# Designing a Helix Against a CheY-Like Protein, One Mutation at a Time

The target is a CheY-like chemotaxis protein from *Actinoplanes*, and the binder is an 82-residue minibinder. Each round changed the binder and compared the result with the running best, the strongest predicted design up to that point. Structures and binding changes alike were computed, and no experiment has confirmed them.

Target sequence: MAVLLIAEDDEDIAAVLTRVCRRAGVTVLRAPDGQAAFEMLEEQHPDALLTDLGMPRMDGWELIRKVRAHPEMSDMPVAILSGQITPGDPRAAELACAVLLKPCPNDRLVTAIQELLSHEHDQTCTG

Starting binder: MEAEIKRLGDNRYVAYIKDSKGNYYAVVFRVDPETGSIRARVYYAIAENGKVVEVLDEVKDEAIVEKMTLLVWFLIQEFLAN

Here is the predicted structure of the unmutated complex.
Amino acid sequence: MAVLLIAEDDEDIAAVLTRVCRRAGVTVLRAPDGQAAFEMLEEQHPDALLTDLGMPRMDGWELIRKVRAHPEMSDMPVAILSGQITPGDPRAAELACAVLLKPCPNDRLVTAIQELLSHEHDQTCTG
Amino acid sequence: MEAEIKRLGDNRYVAYIKDSKGNYYAVVFRVDPETGSIRARVYYAIAENGKVVEVLDEVKDEAIVEKMTLLVWFLIQEFLAN
């Protein structure tokens, strides 16, 4: 069973996202900020990362950059789920495999996670 | 987080939410049947024995309103799937 790490600083949002993402047939781990997420990536080696961008201490952009610079994790499948991203943001195109807007239909999120784990990327979830 | 949704009418709902910090809210919302978009009003609430018993003033804090609106958006999709 594939393992998805969710980086989300709001505990209530994280709980709902976890329930929805489990419909993709994954085990879900949760990190409350980018620093915790990075440590869990190094220690537990999940198969994919779903990250919000607006997190305290280490935001989602910094997290993804650290992942892409890491010699053993640079190809980690990463999806962004954010309410604050402009479609076509060049940072997202450079760093992430998929970009989803918050809110995103639950079925679209499930499908995006399934595609992320199969290494199909460049999927854009329209808001 | 704990939540209970009740249908109030066609495309109209109330969600009683206890957040992870123990605060209670009543979220009265409509779901657009074509787009699925949510229009919500959020109120502070008081609970007894884990059940909301009184609805108070409308929440003016935009961050709380946005969070509660996002929560009900995910939750209603699960509620309607049953």

## The site

The target surface has three characters. At one end lies an acidic patch, Asp10, Glu11 and Asp12. Next comes a helix face with greasy residues, Ile13, Val16, Leu17 and Val20, edged by the positively charged Arg19. Alongside runs a loop of Lys102, Pro103, Cys104 and Pro105, leading to Asn106.

The binder covered most of this with one long helix. Its Lys67 faced the acids, Leu70, Leu71 and Phe74 met greasy surface, Trp73 lay on the loop, Gln77 hydrogen-bonded with Asn106, and Glu78 paired with Arg19. Met1, Asp19 and Ser20 sat near the acidic patch.

## Leu71 and Met1, beside the first target helix

The first round tested Leu71Lys, in the middle of the binder's helix. Its effect on binding was evaluated, and the predicted call was strongly unfavorable, so the starting design stayed the running best. Leu71 had rested against the target's Asp12 and Ile13. With lysine, the model no longer settled on a reliable placement, leaving no new contacts to compare. A likely reason is that a charged chain poorly replaces a greasy one beside Ile13, even with Asp12 nearby.

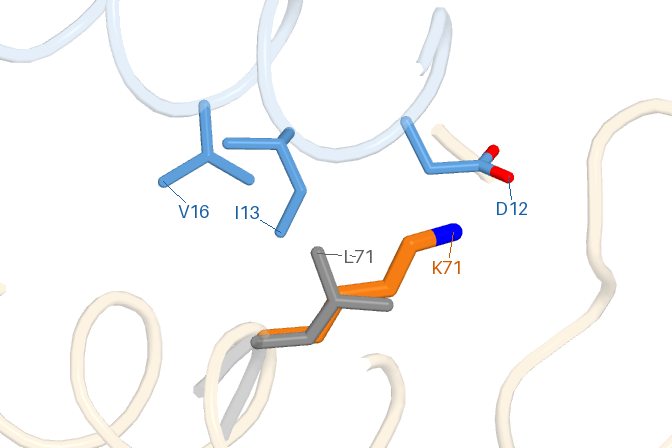
Leu71Lys near target residues Asp12, Ile13 and Val16, laid onto the starting pose, with the old side chain gray, the new one orange and the target blue. Each close-up shows one of several predicted models, with close polar atoms joined by dashes; some don't hold up in repeat predictions, and the text doesn't count them.

The next mutation was Met1Leu, at the binder's first residue. A binder edited this way was predicted to hold the target just as strongly, and the starting design was kept. Methionine had touched the target's Asp12, and leucine did the same. Both side chains are nonpolar and similar in size, which probably explains why little changed.

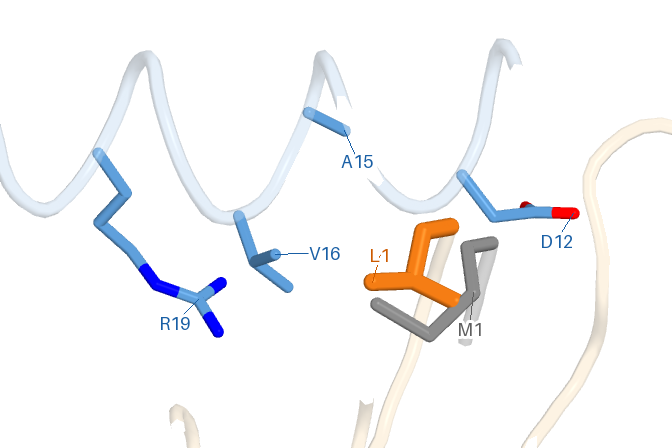
Met1Leu with target residues Asp12, Ala15, Val16 and Arg19.

Position 71 came up again with Leu71Val, a trim rather than a change of character. With it, the binder was predicted to bind about equally well, and the running best did not change. Valine made only light contact with Ile13 and Val16 of the target, while the binder's Met1 and Leu75 newly reached Val16. Those neighboring contacts may have made up for the shorter side chain.

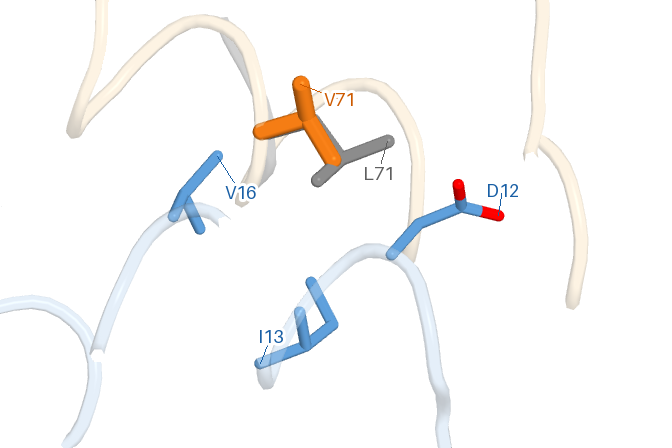
Leu71Val with target residues Asp12, Ile13 and Val16.

## The acidic patch and its neighbors

Lys67Ala removed the binder's positive charge facing the acidic patch. Here is what it did in the prediction: it lowered affinity by a large margin, and the mutation was dropped. Lys67 had lain against the target's Asp10 and Asp12 and formed salt bridges with both. Alanine has no charge and almost no reach, and the modelled complex lost its dependable arrangement. Losing the attraction to two acids is the probable cause.

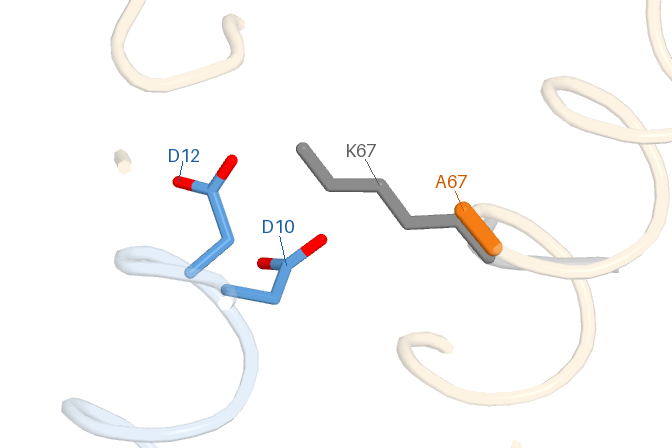
Lys67Ala with target residues Asp10 and Asp12.

Leu71Phe then tried a larger greasy group where lysine and valine had already been tested. The binder carrying it was expected to bind far less avidly than the running best, which remained the starting design. Leucine's contacts with the target's Asp12 and Ile13 had no trustworthy counterpart, because the model could not place the variant securely. Phenylalanine is nonpolar too, so size is the likelier problem: the space here seems to accept leucine or valine but not a bulky ring.

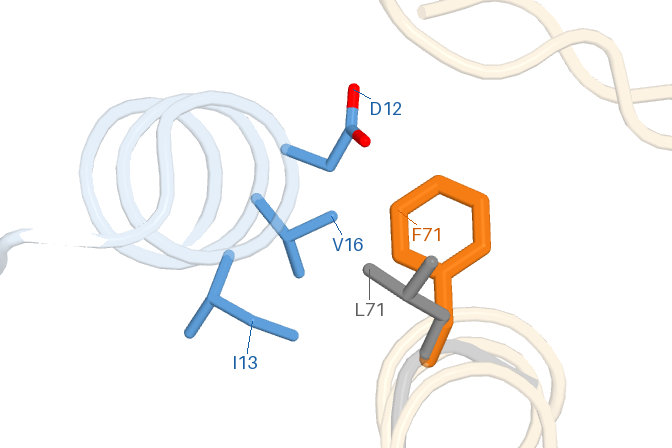
Leu71Phe with target residues Asp12, Ile13 and Val16.

Ser20Pro altered a binder loop residue beside the acids. The takeaway from the prediction was that binding deteriorated sharply, so serine stayed. Ser20 had rested on the target's Glu11 and hydrogen-bonded with Asp12 through both its backbone and its side chain. Proline has no hydroxyl and a more restricted backbone, so it probably could not keep that arrangement. The variant's predicted position was too uncertain to show what replaced it.

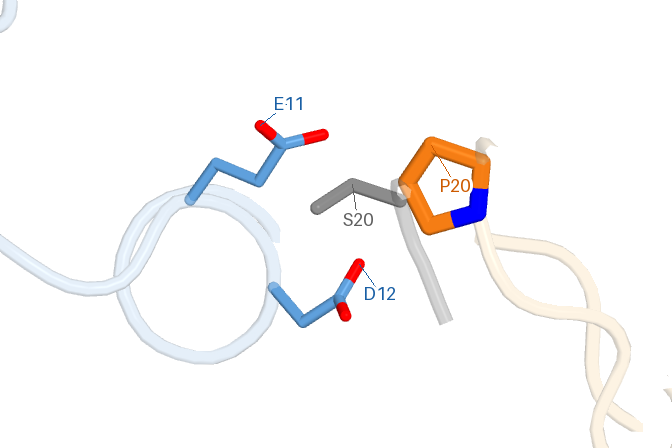
Ser20Pro with target residues Glu11 and Asp12.

## The proline-rich loop and the helix above it

Trp73Tyr exchanged one aromatic residue for a smaller one over the target's loop. Evaluated for its effect on binding, it drew a favorable predicted call and became the new running best. Tryptophan had covered Pro103, Cys104 and Pro105; tyrosine kept the first two and gave up Pro105. Fewer contacts do not by themselves explain a gain, but a smaller ring may fit this part of the loop more comfortably.

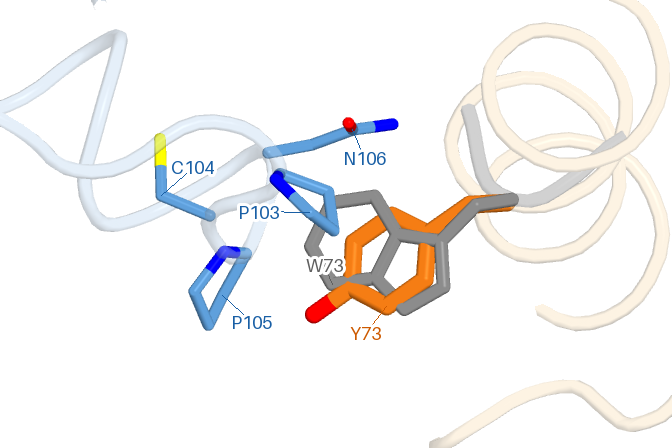
Trp73Tyr with target residues Pro103, Cys104, Pro105 and Asn106.

Leu70Ile, made on the Tyr73 design, swapped two side chains of the same size but different branching. A binder edited this way was predicted to bind the target more strongly, and it was carried forward. Before and after, residue 70 touched the target's Ile13, Lys102 and Pro103. The contacts therefore do not explain the improvement; a better fit of the branched shape is possible, but unproven.

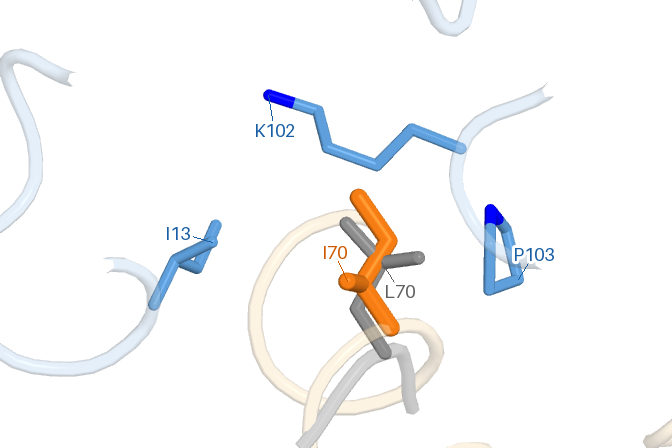
Leu70Ile with target residues Ile13, Lys102 and Pro103.

Phe74Tyr added a hydroxyl to a ring in the greasy center of the interface. With it, the binder was predicted to bind worse, and Phe74 was retained. Tyrosine kept the contacts with the target's Val16, Leu17 and Pro103, as well as the backbone hydrogen bond to Asn106. Its side chain even gained a hydrogen bond to the backbone of Cys104, and the binder's Tyr73 reached Pro105. The added polarity, in mostly greasy surroundings, may have cost more than those contacts returned.

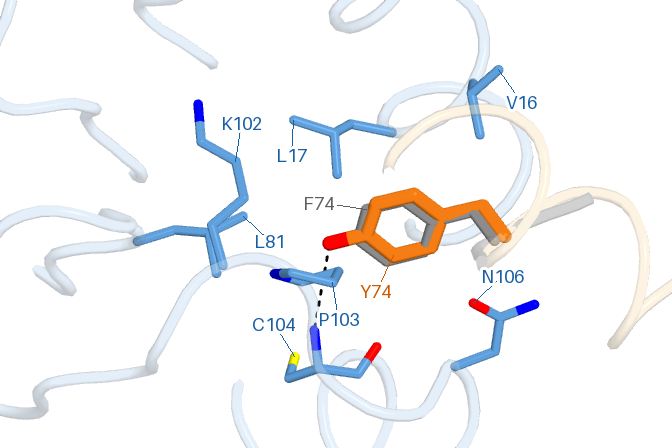
Phe74Tyr with target residues Val16, Leu17, Leu81, Lys102, Pro103, Cys104 and Asn106.

## Asp57, Asp19 and position 78

Asp57Glu lay on a binder strand away from the target. Here is what it did in the prediction: it left affinity essentially unchanged, and the running best stood. Neither aspartate nor glutamate made a lasting contact with the target, and both carry the same negative charge, so a neutral result is unsurprising. Phe74 gained contact with the target's Cys104 in this model, without a visible benefit.

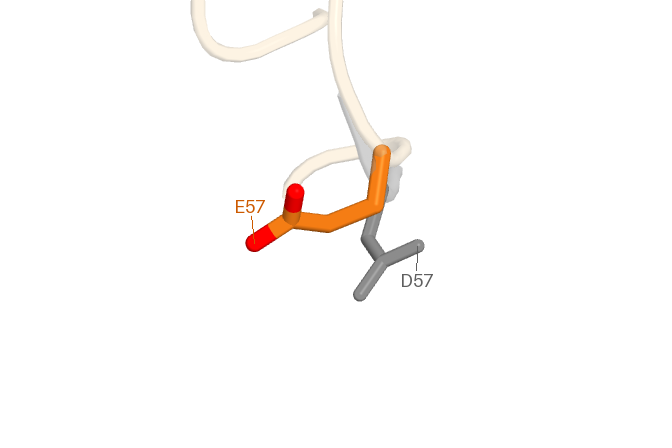
Asp57Glu on the binder, with no target residue close enough to be drawn.

Asp19Ser removed a negative charge that sat near the target's own Asp12. The binder with serine was expected to bind about as avidly as the running best, so Asp19 was kept. Serine made only glancing contact with Asp12. Relieving a clash of like charges might have been expected to help; perhaps the repulsion was weak to begin with, or serine offered too little in return.

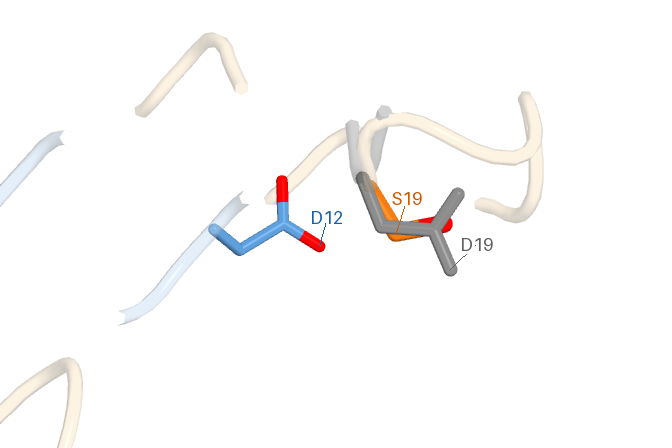
Asp19Ser with target residue Asp12.

Glu78Met replaced a charged helix residue with a flexible, nonpolar one of similar length. The predicted takeaway was that binding improved, and the mutation joined Tyr73 and Ile70 in the running best. Glu78 had lain against the target's Arg19 and formed a salt bridge with it. Methionine gave up the salt bridge but still covered Arg19, and the binder's Leu71 picked up contact with Val16. A reasonable inference is that nonpolar coverage was worth more here than the charge pair.

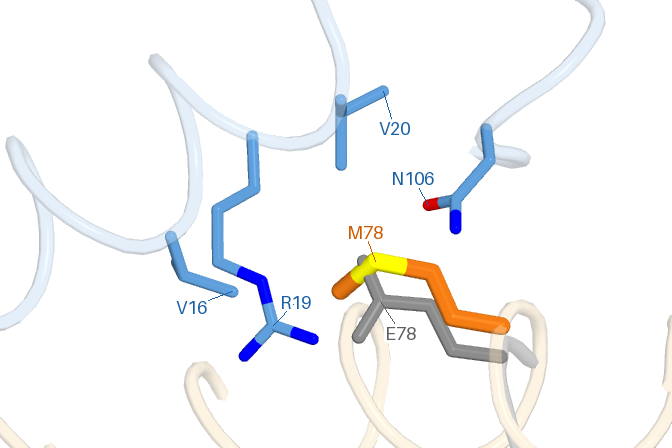
Glu78Met with target residues Val16, Arg19, Val20 and Asn106.

## The helix face, revisited

With Met78 in place, Phe74Tyr was evaluated once more, and the predicted call was again unfavorable. Phe74 stayed. In the new background it touched the target's Val16, Leu17, Val20, Pro103 and Cys104, with its backbone still bonded to Asn106. Tyrosine kept most of this and again formed a side-chain hydrogen bond to the backbone of Cys104, though it no longer rested against that residue. Tyr73 gained Pro105, while Ile70 lost Pro103. As before, the extra polar group seems a poor trade in a greasy setting.

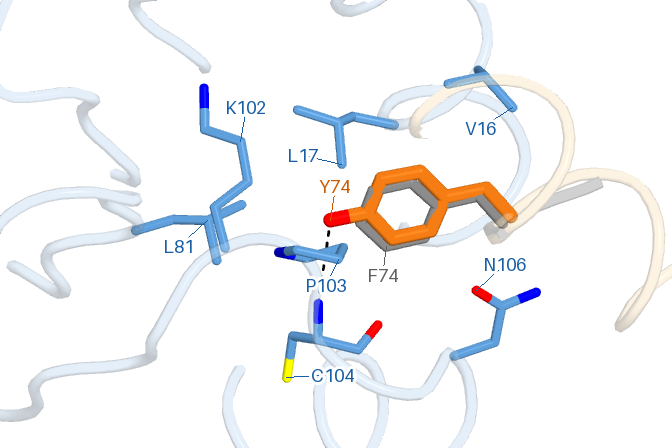
Phe74Tyr in the Met78 background, with target residues Val16, Leu17, Leu81, Lys102, Pro103, Cys104 and Asn106.

Tyr73His put a smaller, more polar ring over the target's loop. A binder edited this way was predicted to bind less strongly, and Tyr73 was kept. Tyrosine had covered Pro103 and Cys104; histidine held on to Pro103 alone. Being aromatic was evidently not enough in the model, and the smaller ring's reduced coverage is a plausible reason.

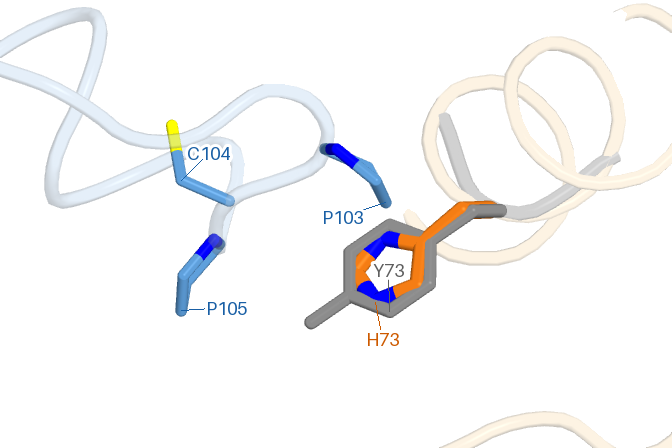
Tyr73His with target residues Pro103, Cys104 and Pro105.

Met78Thr shortened the side chain beside the target's Arg19. With it, the binder was predicted to bind worse, so methionine remained. Threonine lost the contact with Arg19 and only brushed Asn106. It is shorter and more polar than methionine, and the lost reach probably matters most.

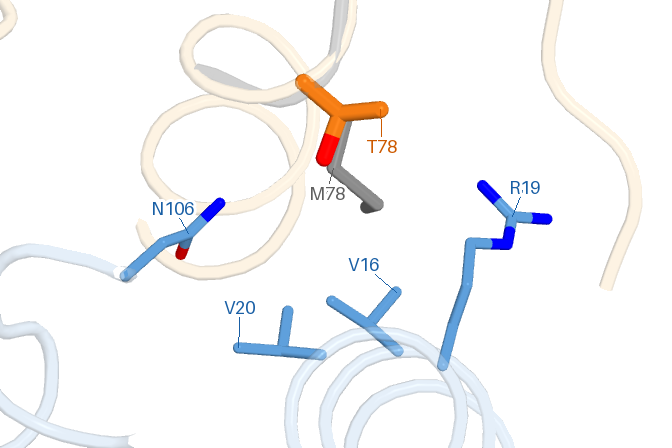
Met78Thr with target residues Val16, Arg19, Val20 and Asn106.

## Where the helix meets the loop and the acids

Ile70Phe placed a bulky ring between the target's helix and its loop. Here is what it did in the prediction: it lowered affinity greatly, and Ile70 was retained. Isoleucine had touched Ile13, Lys102 and Pro103, but phenylalanine kept only Pro103. Elsewhere, the binder's Met78 met the target's Arg23 through side-chain contact and a backbone hydrogen bond, and Asn82 also hydrogen-bonded with Arg23. Those gains did not compensate. The ring was probably too large for the spot.

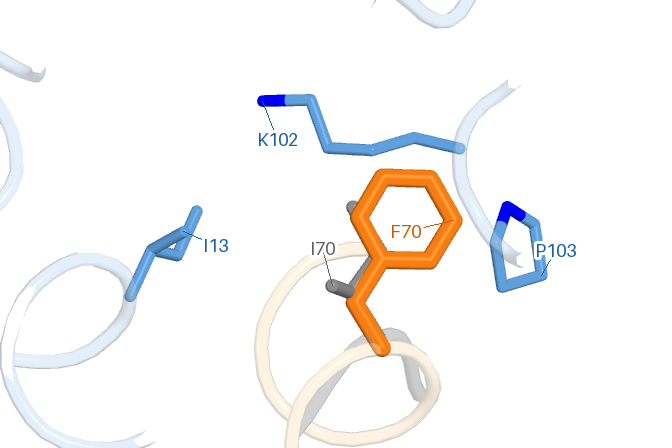
Ile70Phe with target residues Ile13, Lys102 and Pro103.

Tyr73Arg swapped the ring over the loop for a long, positively charged chain. The binder carrying it was expected to bind less avidly than the running best, and Tyr73 stayed. Arginine kept contact with the target's Pro103 but lost Cys104, as histidine had. A charged chain is likely a weaker partner than an aromatic ring for this largely uncharged stretch.

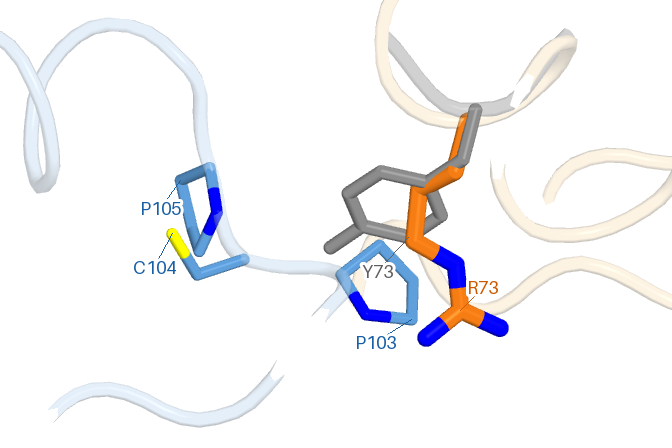
Tyr73Arg with target residues Pro103, Cys104 and Pro105.

Asp19His returned to the residue near the target's Asp12. The predicted takeaway was that binding deteriorated badly, so Asp19 was kept. Locally the change looked attractive, since histidine both touched Asp12 and hydrogen-bonded with it. However, the binder's Ile70 lost its contact with Ile13. Histidine's extra bulk may have disturbed the surrounding fit, but the contacts do not fully account for so large a drop.

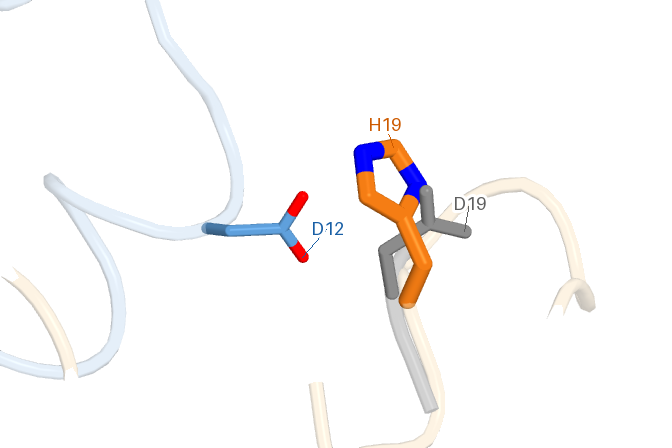
Asp19His with target residue Asp12.

## The design that emerged

The best design overall combined Trp73Tyr, Leu70Ile and Glu78Met, and was predicted to bind far better than the starting binder.

Final binder: MEAEIKRLGDNRYVAYIKDSKGNYYAVVFRVDPETGSIRARVYYAIAENGKVVEVLDEVKDEAIVEKMTILVYFLIQMFLAN

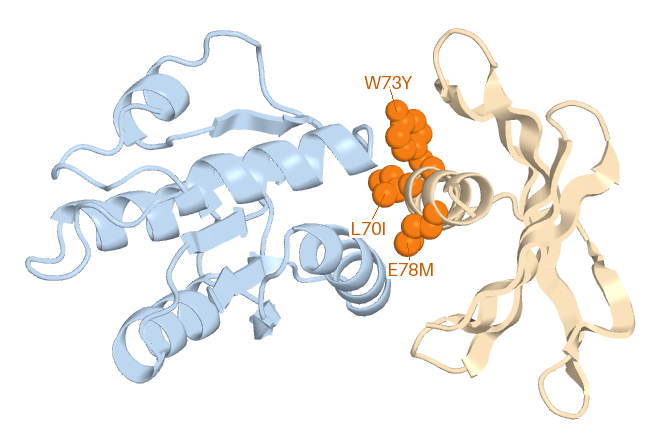
The whole final complex, with the target pale blue, the binder pale orange and the side chains that differ from the start shown as orange spheres.

## What this target wants from a binder

The predictions favor a helix with a distinct job at each end. Facing the target's Asp10 and Asp12, they favor a positive charge: Lys67 formed salt bridges with both, and alanine was predicted to be far worse. Nearby, Ser20 is best left alone, at least in preference to proline. At position 19, removing the negative charge made no clear difference, while histidine was strongly disfavored despite its new hydrogen bond.

Along the greasy helix face, size and polarity both matter. Position 71 accepted leucine or valine, but not lysine or phenylalanine. Position 70 favored isoleucine over leucine, and phenylalanine was far worse. Position 74 favored phenylalanine, with tyrosine predicted worse in two backgrounds despite an added hydrogen bond.

Over Pro103 and Cys104, position 73 favored tyrosine over tryptophan, histidine and arginine, which suggests a mid-sized aromatic group. Beside Arg19, position 78 favored methionine, a long nonpolar chain, over both glutamate and the shorter threonine. Gln77, which hydrogen-bonded with Asn106, was never varied, so its importance remains open.

The broader lesson is to match size and polarity to each patch before chasing extra bonds. In these predictions, an added hydrogen bond did not rescue a poorly suited side chain, and losing a salt bridge at the edge was compatible with a gain. The pair facing the acidic patch, by contrast, looks worth protecting.